Designing a nanobody against a cyanobacterial DUF1822 protein

How do you grip a surface where greasy side chains sit among negative charges? This site on a DUF1822 domain-containing protein from Cyanophyceae combines largely hydrophobic strands with loops rich in aspartate and glutamate. Covering the strands can be favorable, but any carboxylate stripped of water needs a new partner. All structures and binding outcomes here are computed, not measured.

Target sequence: MKNRKTLIIEGSSDRLEQILALFETGELDGTPELKILDVGIIATNCAAIKPVDLYRVWLDSLWSKGFQPAVRSSQATSTNKKIVRFQNISIEIVMTIVPLADLSEIQIFLQIRPVDGKGYLPAGLKVAILDELNEVILQKSTRDRSNLLDLTEDGDLICQLEDSFKLSLMLGDESVVESFPR

Starting nanobody: QVQLQESGGGLVMTGGSLRLSCAVSGRTLGINALAWFRQAPGKEREFVSGMKRVDDSTYSADSVKDRFTISRDKTKNTVYLQMNSLKPEDTAVYYCAASRRGLSDDDVRPGEYDYWGQGTQVTVSS

In silico complex, binder last:
Amino acid sequence: MKNRKTLIIEGSSDRLEQILALFETGELDGTPELKILDVGIIATNCAAIKPVDLYRVWLDSLWSKGFQPAVRSSQATSTNKKIVRFQNISIEIVMTIVPLADLSEIQIFLQIRPVDGKGYLPAGLKVAILDELNEVILQKSTRDRSNLLDLTEDGDLICQLEDSFKLSLMLGDESVVESFPR
Amino acid sequence: QVQLQESGGGLVMTGGSLRLSCAVSGRTLGINALAWFRQAPGKEREFVSGMKRVDDSTYSADSVKDRFTISRDKTKNTVYLQMNSLKPEDTAVYYCAASRRGLSDDDVRPGEYDYWGQGTQVTVSS
């Protein structure tokens, strides 16, 4: 459009946030008129303005729900685990979150393991992913002597910004339901 | 539940081009693959082209792979089939389909798809 000029600023996210703050205060002298471009137009040549980071939202949610990093990393880790207890039995929920190429979606991998890799999962453990209307999206049950249940092995779990799901764990008459991301 | 609605069919001359659209509405959380099928009169429904949601990788039937391209627009929740160099043999009702399973790249069987649109007619005249 003929009344618009584009400025591409290359730098860290923190540096761009400082520049944007100067625009709000009017302290950026001599700067051409700027309009903040639609999110996603700047992605290749400017590290400046972050869109909503769906990966970070999910990671922060997992940690707030008691999940902890499952592997040691000098950076953020996408694999996280939490212990869930059914009376006398404990199991490990392992969730890995992976941003997809356009950053508007994440893929979630979900596994159930014995705590510390010792022994077997109880037979007849039923694990399901339910949508917001309680329809079953994925489900799997353990067999005798199972040391891993990989719920997302047979189907991808991909979430967009407003998606949520429930994880249902059922053993006999006892069940645990946990909602994600909120 | 997911709903699929095709549009863009019609009459076109041999050698022409047509783009079909499939609007996807409802909950897409568990949808992992999208595909186009077609059915000519008196024939079985056959696979045309498919796409995996996770990485947008595509697979097309040999008979159309050089002429037809599947794509999607995530912001509009719409899947497209661009059909070029159309032949009378392409005359059929075209269906959009979606699967909740993690499909292989070459899964061409209608039984692997859980949701179907009502179809749109494409007629290619000489």
């Amino acid at each position: 459009m003929k009344n618009r000029k584009t400025l591409i600023i290359e730098g860290s996210s923190d540096r761009l946030e400082q520049i944007l703050a100067l625009f709000e205060t009017g302290e950026l002298d001599g700067t051409p008129e700027l309009k903040i471009l639609d999110v996603g137009i700047i992605a290749t040549n400017c590290a400046a303005i972050k869109p909503v980071d769906l990966y970070r939202v999910w990671l922060d949610s997992l940690w707030s729900k008691g999940f902890q990093p499952a592997v040691r990393s000098s950076q953020a880790t996408s694999t996280n685990k939490k212990i869930v207890r059914f009376q006398n039995i404990s199991i490990e929920i392992v969730m890995t979150i992976v941003p997809l190429a356009d950053l508007s979606e994440i893929q979630i991998f979900l596994q159930i393991r014995p705590v510390d890799g010792k022994g077997y999962l109880p037979a007849g453990l039923k694990v399901a992913i339910l949508d917001e209307l309680n329809e079953v999206i994925l489900q799997k049950s353990t067999r005798d002597r199972s040391n891993l249940l990989d719920l997302t092995e047979d189907g991808d779990l991909i979430c967009q910004l407003e998606d949520s799901f429930k994880l249902s764990l059922m053993l006999g008459d006892e069940s645990v339901v946990e909602s994600f991301p909120r | 539940q997911v709903q699929l609605q095709e549009s863009g069919g019609g009459l076109v001359m041999t050698g022409g081009s047509l783009r079909l659209s499939c609007a996807v509405s409802g909950r897409t959380l568990g949808i992992n693959a999208l595909a186009w099928f077609r059915q000519a009169p008196g024939k079985e429904r056959e696979f045309v082209s498919g796409m995996k949601r996770v990485d947008d990788s595509t697979y097309s039937a040999d008979s159309v792979k050089d002429r037809f391209t599947i794509s999607r627009d995530k912001t509009k929740n719409t899947v497209y089939l661009q059909m070029n160099s159309l032949k009378p043999e392409d005359t059929a009702v075209y269906y959009c389909a979606a699967s909740r399973r993690g499909l292989s790249d070459d899964d061409v069987r209608p039984g692997e798809y859980d949701y179907w649109g009502q179809g749109t007619q494409v007629t290619v005249s000489s």

Numbering runs sequentially along each chain, not by an antibody scheme. Each candidate is built on the template, the best design so far. CDR1, CDR2 and CDR3 are the nanobody's binding loops.

1. Could L29T/V54A give the binder a tighter hold on the target? Result: No, a much looser predicted hold. In CDR1, Leu29 rests against target Asp131, Leu157, Cys159 and Asp163, while Val54 in CDR2 meets target Ile158. The candidate has no reliably modelled position. Shrinking both side chains probably sacrifices hydrophobic contact, though their effects cannot be separated.

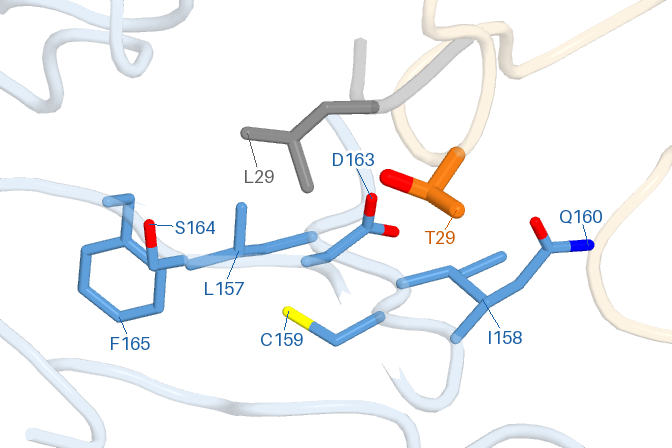
L29T laid onto the template's pose, with the old side chain gray, the new one orange, and target residues including Leu157, Cys159 and Phe165 blue. Each close-up shows one of several predicted models, with close polar atoms joined by dashes; the discussion ignores those that don't recur across predictions.

2. Is binding enhanced by the A33E variant? Result: No, predicted binding is essentially unaltered. Neither alanine nor glutamate at this CDR1 position keeps in contact with the target, which may explain why an extra negative charge is tolerated. The template keeps Ala33.

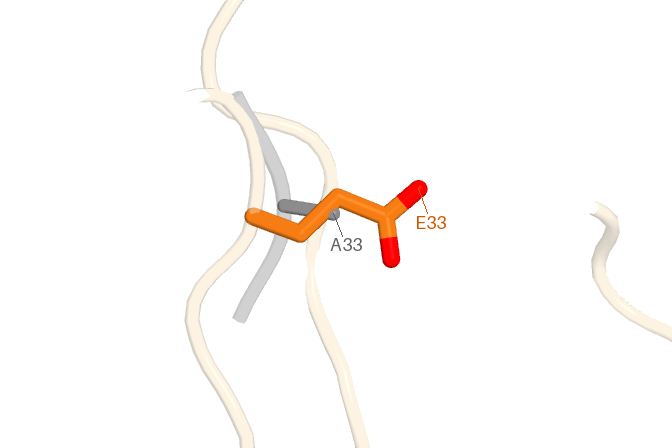
A33E, with no target residue near enough to draw.

3. Which label fits G30I/V54P: beneficial, detrimental or neutral? Result: Strongly detrimental, as modelled. Gly30 in CDR1 only grazes target Ile137, and binder Val54 lies against target Ile158. With both replaced, no dependable complex emerges, so there are no new contacts to show which change is responsible.

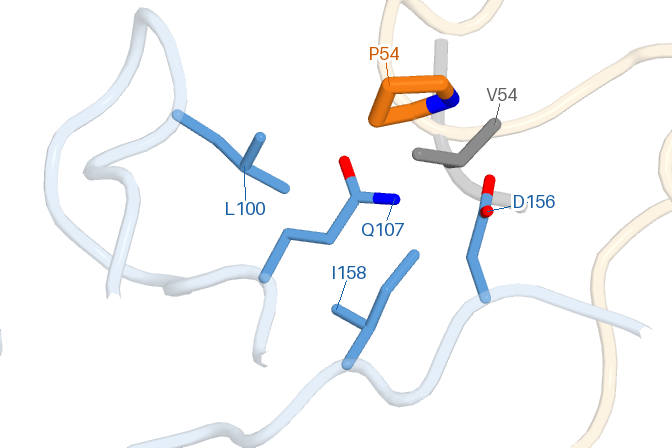
V54P with target Leu100, Gln107, Asp156 and Ile158.

4. What is your verdict on R27K/G102R: a help, a hindrance or neither? Result: A large predicted help. In CDR1, Lys27 keeps arginine's salt bridge to target Glu132 but lets go of Asp131. In CDR3, Gly102 offers only a backbone hydrogen bond to target Asp154. Arg102 instead hydrogen-bonds to the target backbone at Thr152 and Glu153, lies along Asp154 and Gly155, and forms a salt bridge with Asp156. Binder Leu29 also gains contact with target Phe165 and a backbone hydrogen bond to Ile158. A positive side chain in this acidic loop is a plausible cause, although the changes arrive together. Both enter the template.

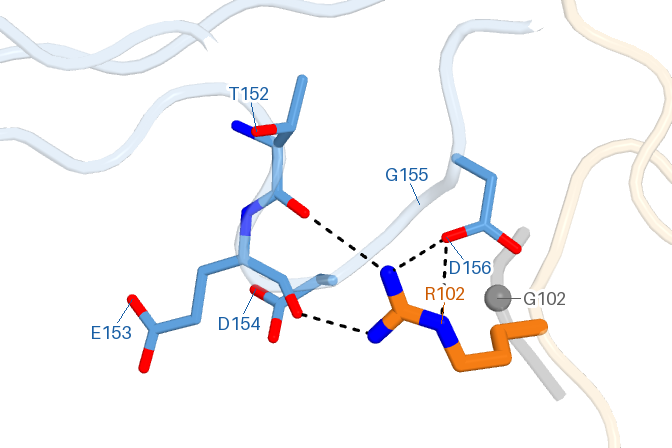
G102R with the target loop from Thr152 to Asp156.

5. Any binding benefit from L29F/R53P? Result: None, the pair is a major predicted liability. Phe29 reaches more of the target than leucine does, including Ile129 and Ile137. In CDR2, however, Pro53 loses arginine's salt bridge to target Glu105 and most of its contact with Ile158. Binder Arg72 loses its bridge to that glutamate too. Wider contact does not guarantee improvement, and either change could be at fault.

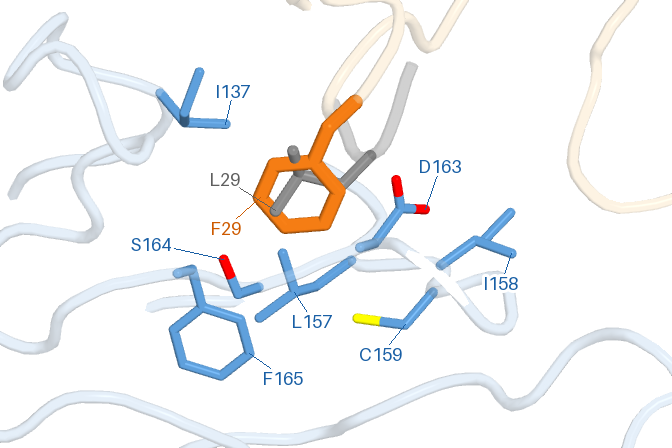
L29F with target residues including Ile137, Leu157, Cys159 and Phe165.

6. Could R102W tighten the binder's hold? Result: No, the computed hold is far looser. Tryptophan merely brushes target Glu153 through Asp156, without arginine's hydrogen bonds or salt bridge. Bulk alone seems a poor substitute for a charged hydrogen-bond donor here.

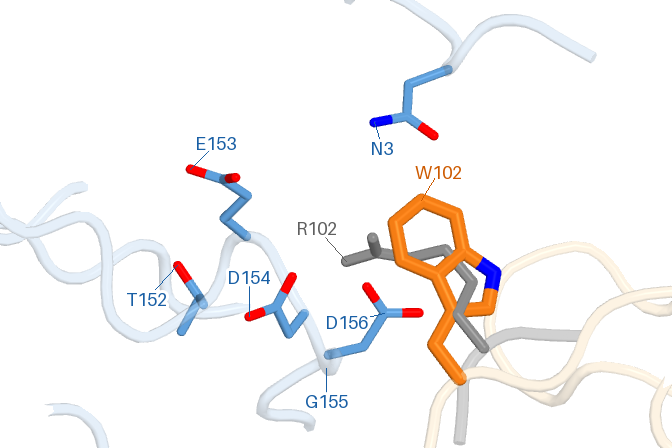
R102W with target Asn3 and Thr152 through Asp156.

7. Does R109G enhance binding? Result: No, predicted binding is diminished. Neither residue at this CDR3 position has a lasting target contact, yet the binder sits differently after the change. Direct contacts do not explain the loss, though glycine might alter the loop's shape or flexibility.

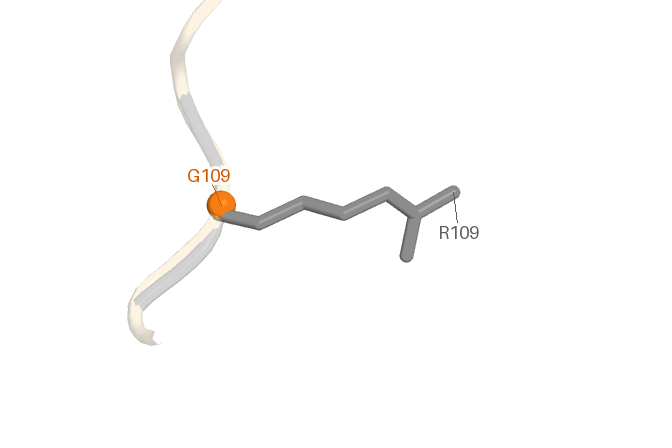
R109G, with the template laid onto the new pose and no target residue near enough to draw.

8. Is V54P alone beneficial, detrimental or neutral? Result: Strongly detrimental in the prediction. Val54 lightly touches target Leu100, Gln107, Asp156 and Ile158, whereas proline settles against Leu100. Elsewhere, binder Leu29 loses its backbone bond to target Ile158, and binder Lys74 no longer presses against target Asp102. Proline's constrained backbone may distort CDR2 and disturb its neighbors.

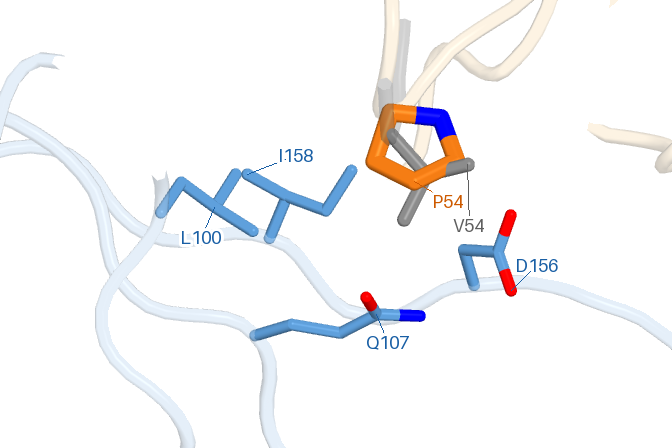
V54P beside target Leu100, Gln107, Asp156 and Ile158.

9. Would you call R53M/R100I a help, a hindrance or neither? Result: Neither, really, as modelled. Met53 gives up the salt bridge to target Glu105 and only skims Ile158. In CDR3, Ile100 drops arginine's hydrogen bond to the backbone of target Val136. The backbone bond from binder Leu29 also disappears. These contacts appear dispensable or compensated here, and the template stays as it is.

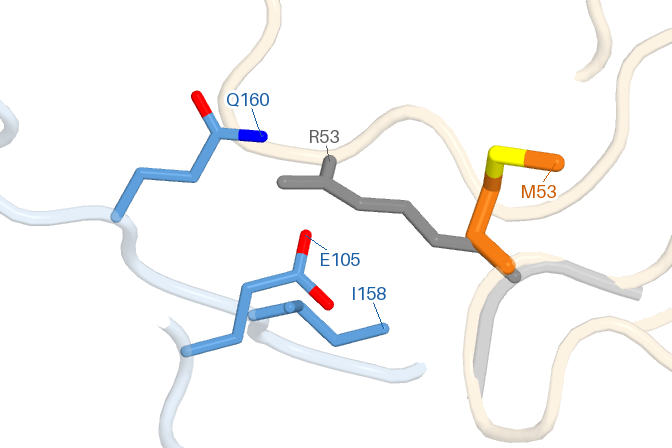
R53M with target Glu105, Ile158 and Gln160.

10. Any gain from R102K? Result: None, it is a predicted liability. Like arginine, lysine bonds to the backbone of target Thr152 and Glu153 and pairs with Asp156. Binder Leu29 loses its backbone bond, but candidate 9 tolerates that, so the contacts leave the difference unexplained. Arginine's broad, flat guanidinium group may simply fit the loop better.

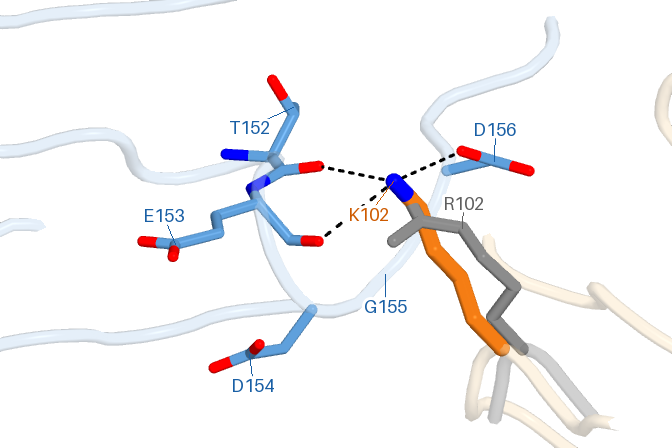
R102K with target Thr152 through Asp156.

11. Could K27S give the binder a firmer grip? Result: Yes, a firmer predicted grip. Serine trades lysine's salt bridge with target Glu132 for close contact with Asp131. Binder Leu29 also reaches that aspartate, and binder Arg100 gains a hydrogen bond to the backbone of target Ile137. A small side chain may let the neighboring loops settle more favorably. Ser27 joins the template.

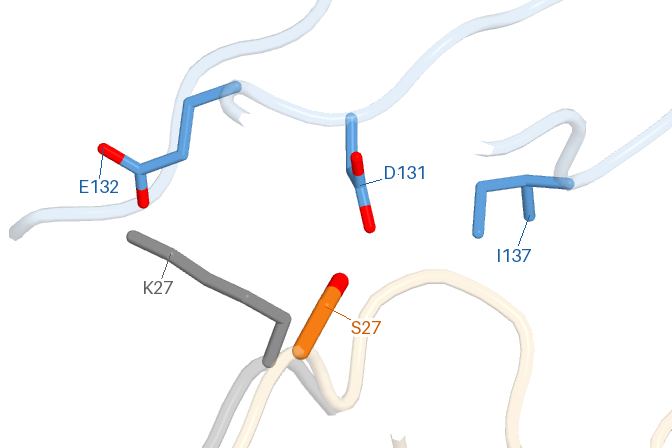
K27S with target Asp131, Glu132 and Ile137.

12. Is binding enhanced by G30N? Result: No, it is predicted to be greatly diminished. Gly30 sits just within reach of target Ile137 and Asp156, and with asparagine the binder cannot be placed reliably. A polar amide may be poorly accommodated here, but there are no trustworthy new contacts to confirm this.

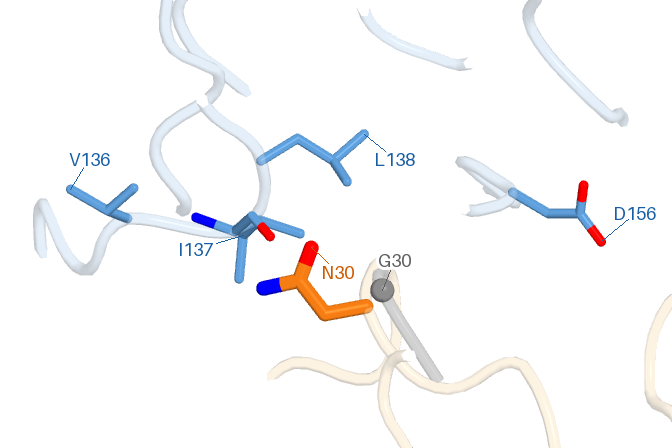
G30N laid onto the template's pose, with target Val136, Ile137, Leu138 and Asp156.

13. How would you label R102A: beneficial, detrimental or neutral? Result: Highly detrimental to computed binding. Arg102 engages the target backbone at Thr152 and Glu153 and the charge of Asp156. Alanine's methyl group can do neither, which probably explains why no convincing bound arrangement appears.

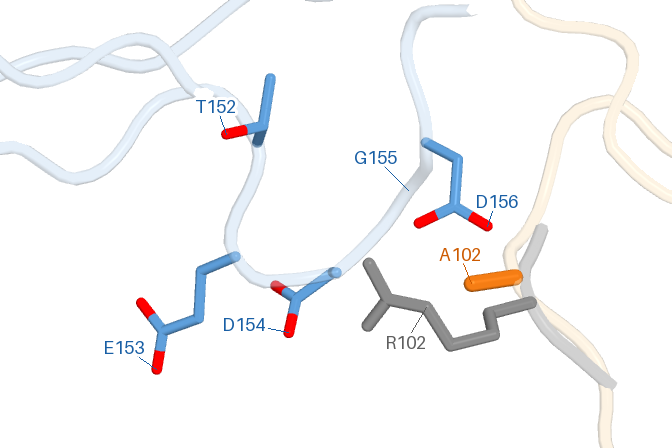
R102A laid onto the template's pose, with target Thr152 through Asp156.

14. Is R102I a help, a hindrance or neither? Result: A large predicted hindrance. Isoleucine offers more hydrocarbon than alanine, but its side chain likewise cannot supply arginine's hydrogen bonds or salt bridge to the acidic loop. The binder's placement is again uncertain.

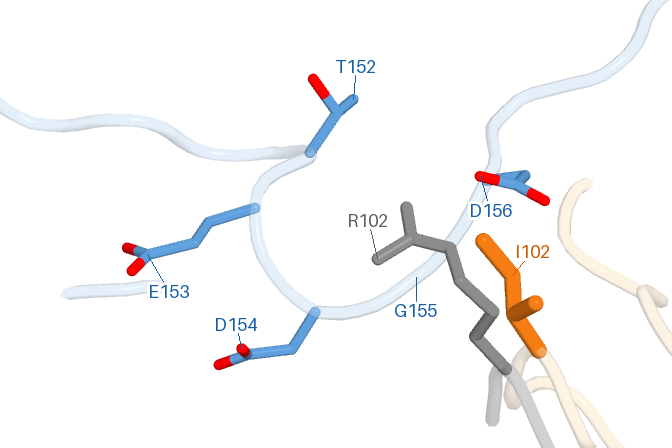
R102I laid onto the template's pose, with target Thr152 through Asp156.

15. Any binding benefit from N32A/R102I? Result: None, it is a serious liability as modelled. In CDR1, Asn32 lies against target Gly155 and Asp156 and hydrogen-bonds to the latter's backbone, while alanine scarcely reaches Asp156. Ile102 contacts target Asp154 and Asp156 without arginine's polar bonds. Because R102I is already very damaging alone, the cost of N32A remains unknown.

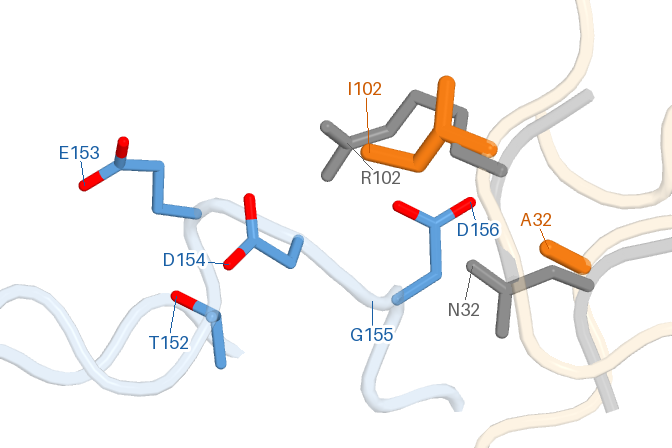
N32A/R102I with target Thr152 through Asp156.

16. Could G30I alone give a tighter hold? Result: Yes, a tighter hold is predicted. Isoleucine keeps glycine's light contact with target Ile137 and Asp156 and also brushes Leu157. Binder Ser27 and Leu29 shift from target Asp131 to Ile137, with Leu29 also leaving target Leu157, and binder Arg102 adds a backbone hydrogen bond to target Asp154. The gain may come from this rearrangement more than from direct contact. Ile30 enters the template. Together with candidate 8, this points to V54P as the likely problem in candidate 3.

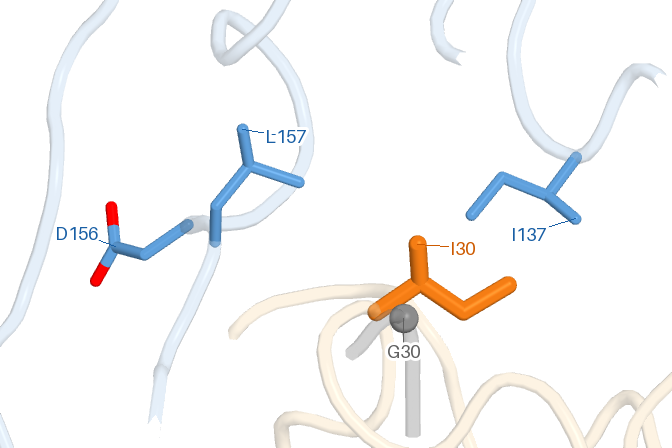
G30I with target Ile137, Asp156 and Leu157.

17. Does the R102S variant enhance binding? Result: No, computed binding is sharply diminished. Arginine's network gives way to a faint touch on target Asp154, and binder Asn32 and Arg53 lose contacts too. Serine can donate a hydrogen bond, but it is uncharged and probably too short to span the loop.

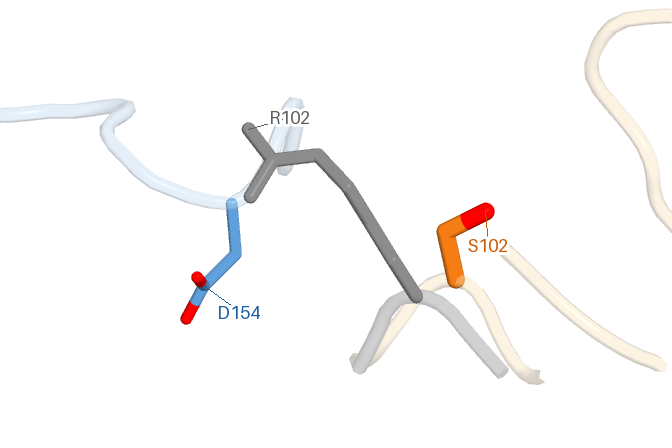
R102S with target Asp154, the template laid onto the new pose.

18. Which label suits V54I/R102I: beneficial, detrimental or neutral? Result: Strongly detrimental, by prediction. Ile54 presses against target Glu105 and Ile158, where valine's contacts are only light. Ile102 meets target Asp156 and Ile158 and bonds to Asp156 through its backbone, but the salt bridge is gone. The binder shifts, and its Leu29 loses contact with target Cys159 and its bond to Ile158. Losing arginine could account for the outcome, so V54I cannot be judged separately.

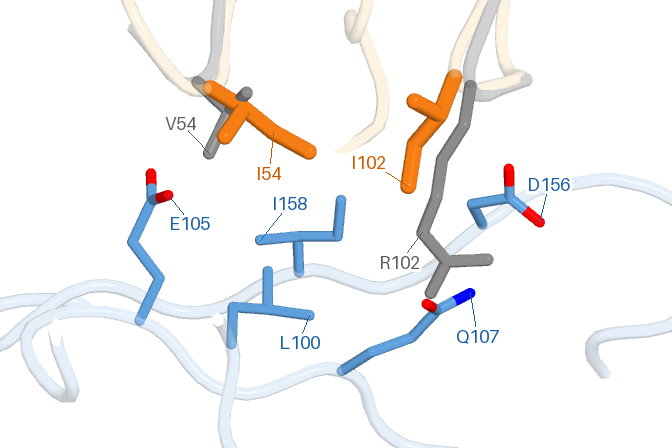
V54I/R102I with target residues including Glu105, Asp156 and Ile158, the template laid onto the new pose.

The best design is candidate 16, which carries R27S/G30I/G102R relative to the start. It is predicted to bind far better than the starting nanobody, and its interface is modelled with confidence.

Final sequence: QVQLQESGGGLVMTGGSLRLSCAVSGSTLIINALAWFRQAPGKEREFVSGMKRVDDSTYSADSVKDRFTISRDKTKNTVYLQMNSLKPEDTAVYYCAASRRRLSDDDVRPGEYDYWGQGTQVTVSS

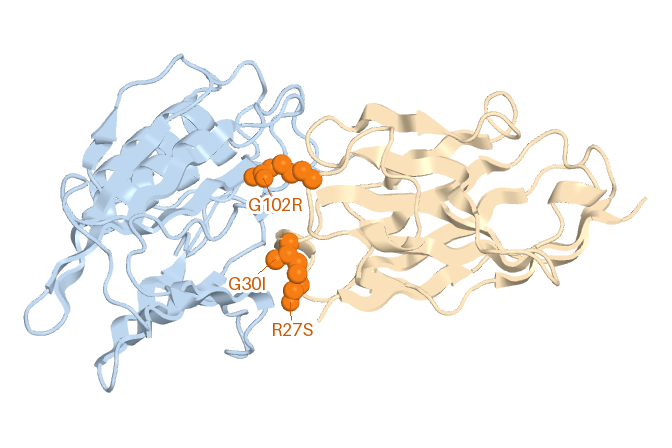
The final complex, with the target pale blue, the binder pale orange, and side chains that differ from the start as orange spheres.

What does this target want from a binder? The predictions most clearly favor arginine at binder position 102, where it bonds to the backbone of the target's acidic loop and pairs with Asp156. Lysine falls short, and small, branched or aromatic uncharged replacements fare far worse.

In CDR1, they favor a small serine at 27 over lysine, and isoleucine at 30 over glycine or asparagine. Binder Leu29 supplies hydrophobic contact with target Ile137, Cys159 and Phe165, while binder Asn32 bonds to the backbone of target Asp156. Binder Arg53 and framework residues Arg72 and Lys74 pair with target Glu105, and Lys74 also pairs with target Asp102. These retained residues are never changed alone, so their individual worth is uncertain.

The predictions argue against proline at binder position 54, asparagine at 30 and glycine at 109. They also suggest that salt bridges on this acidic surface are unequal: those from binder positions 27 and 53 can be given up, whereas every tested replacement of Arg102 weakens predicted binding.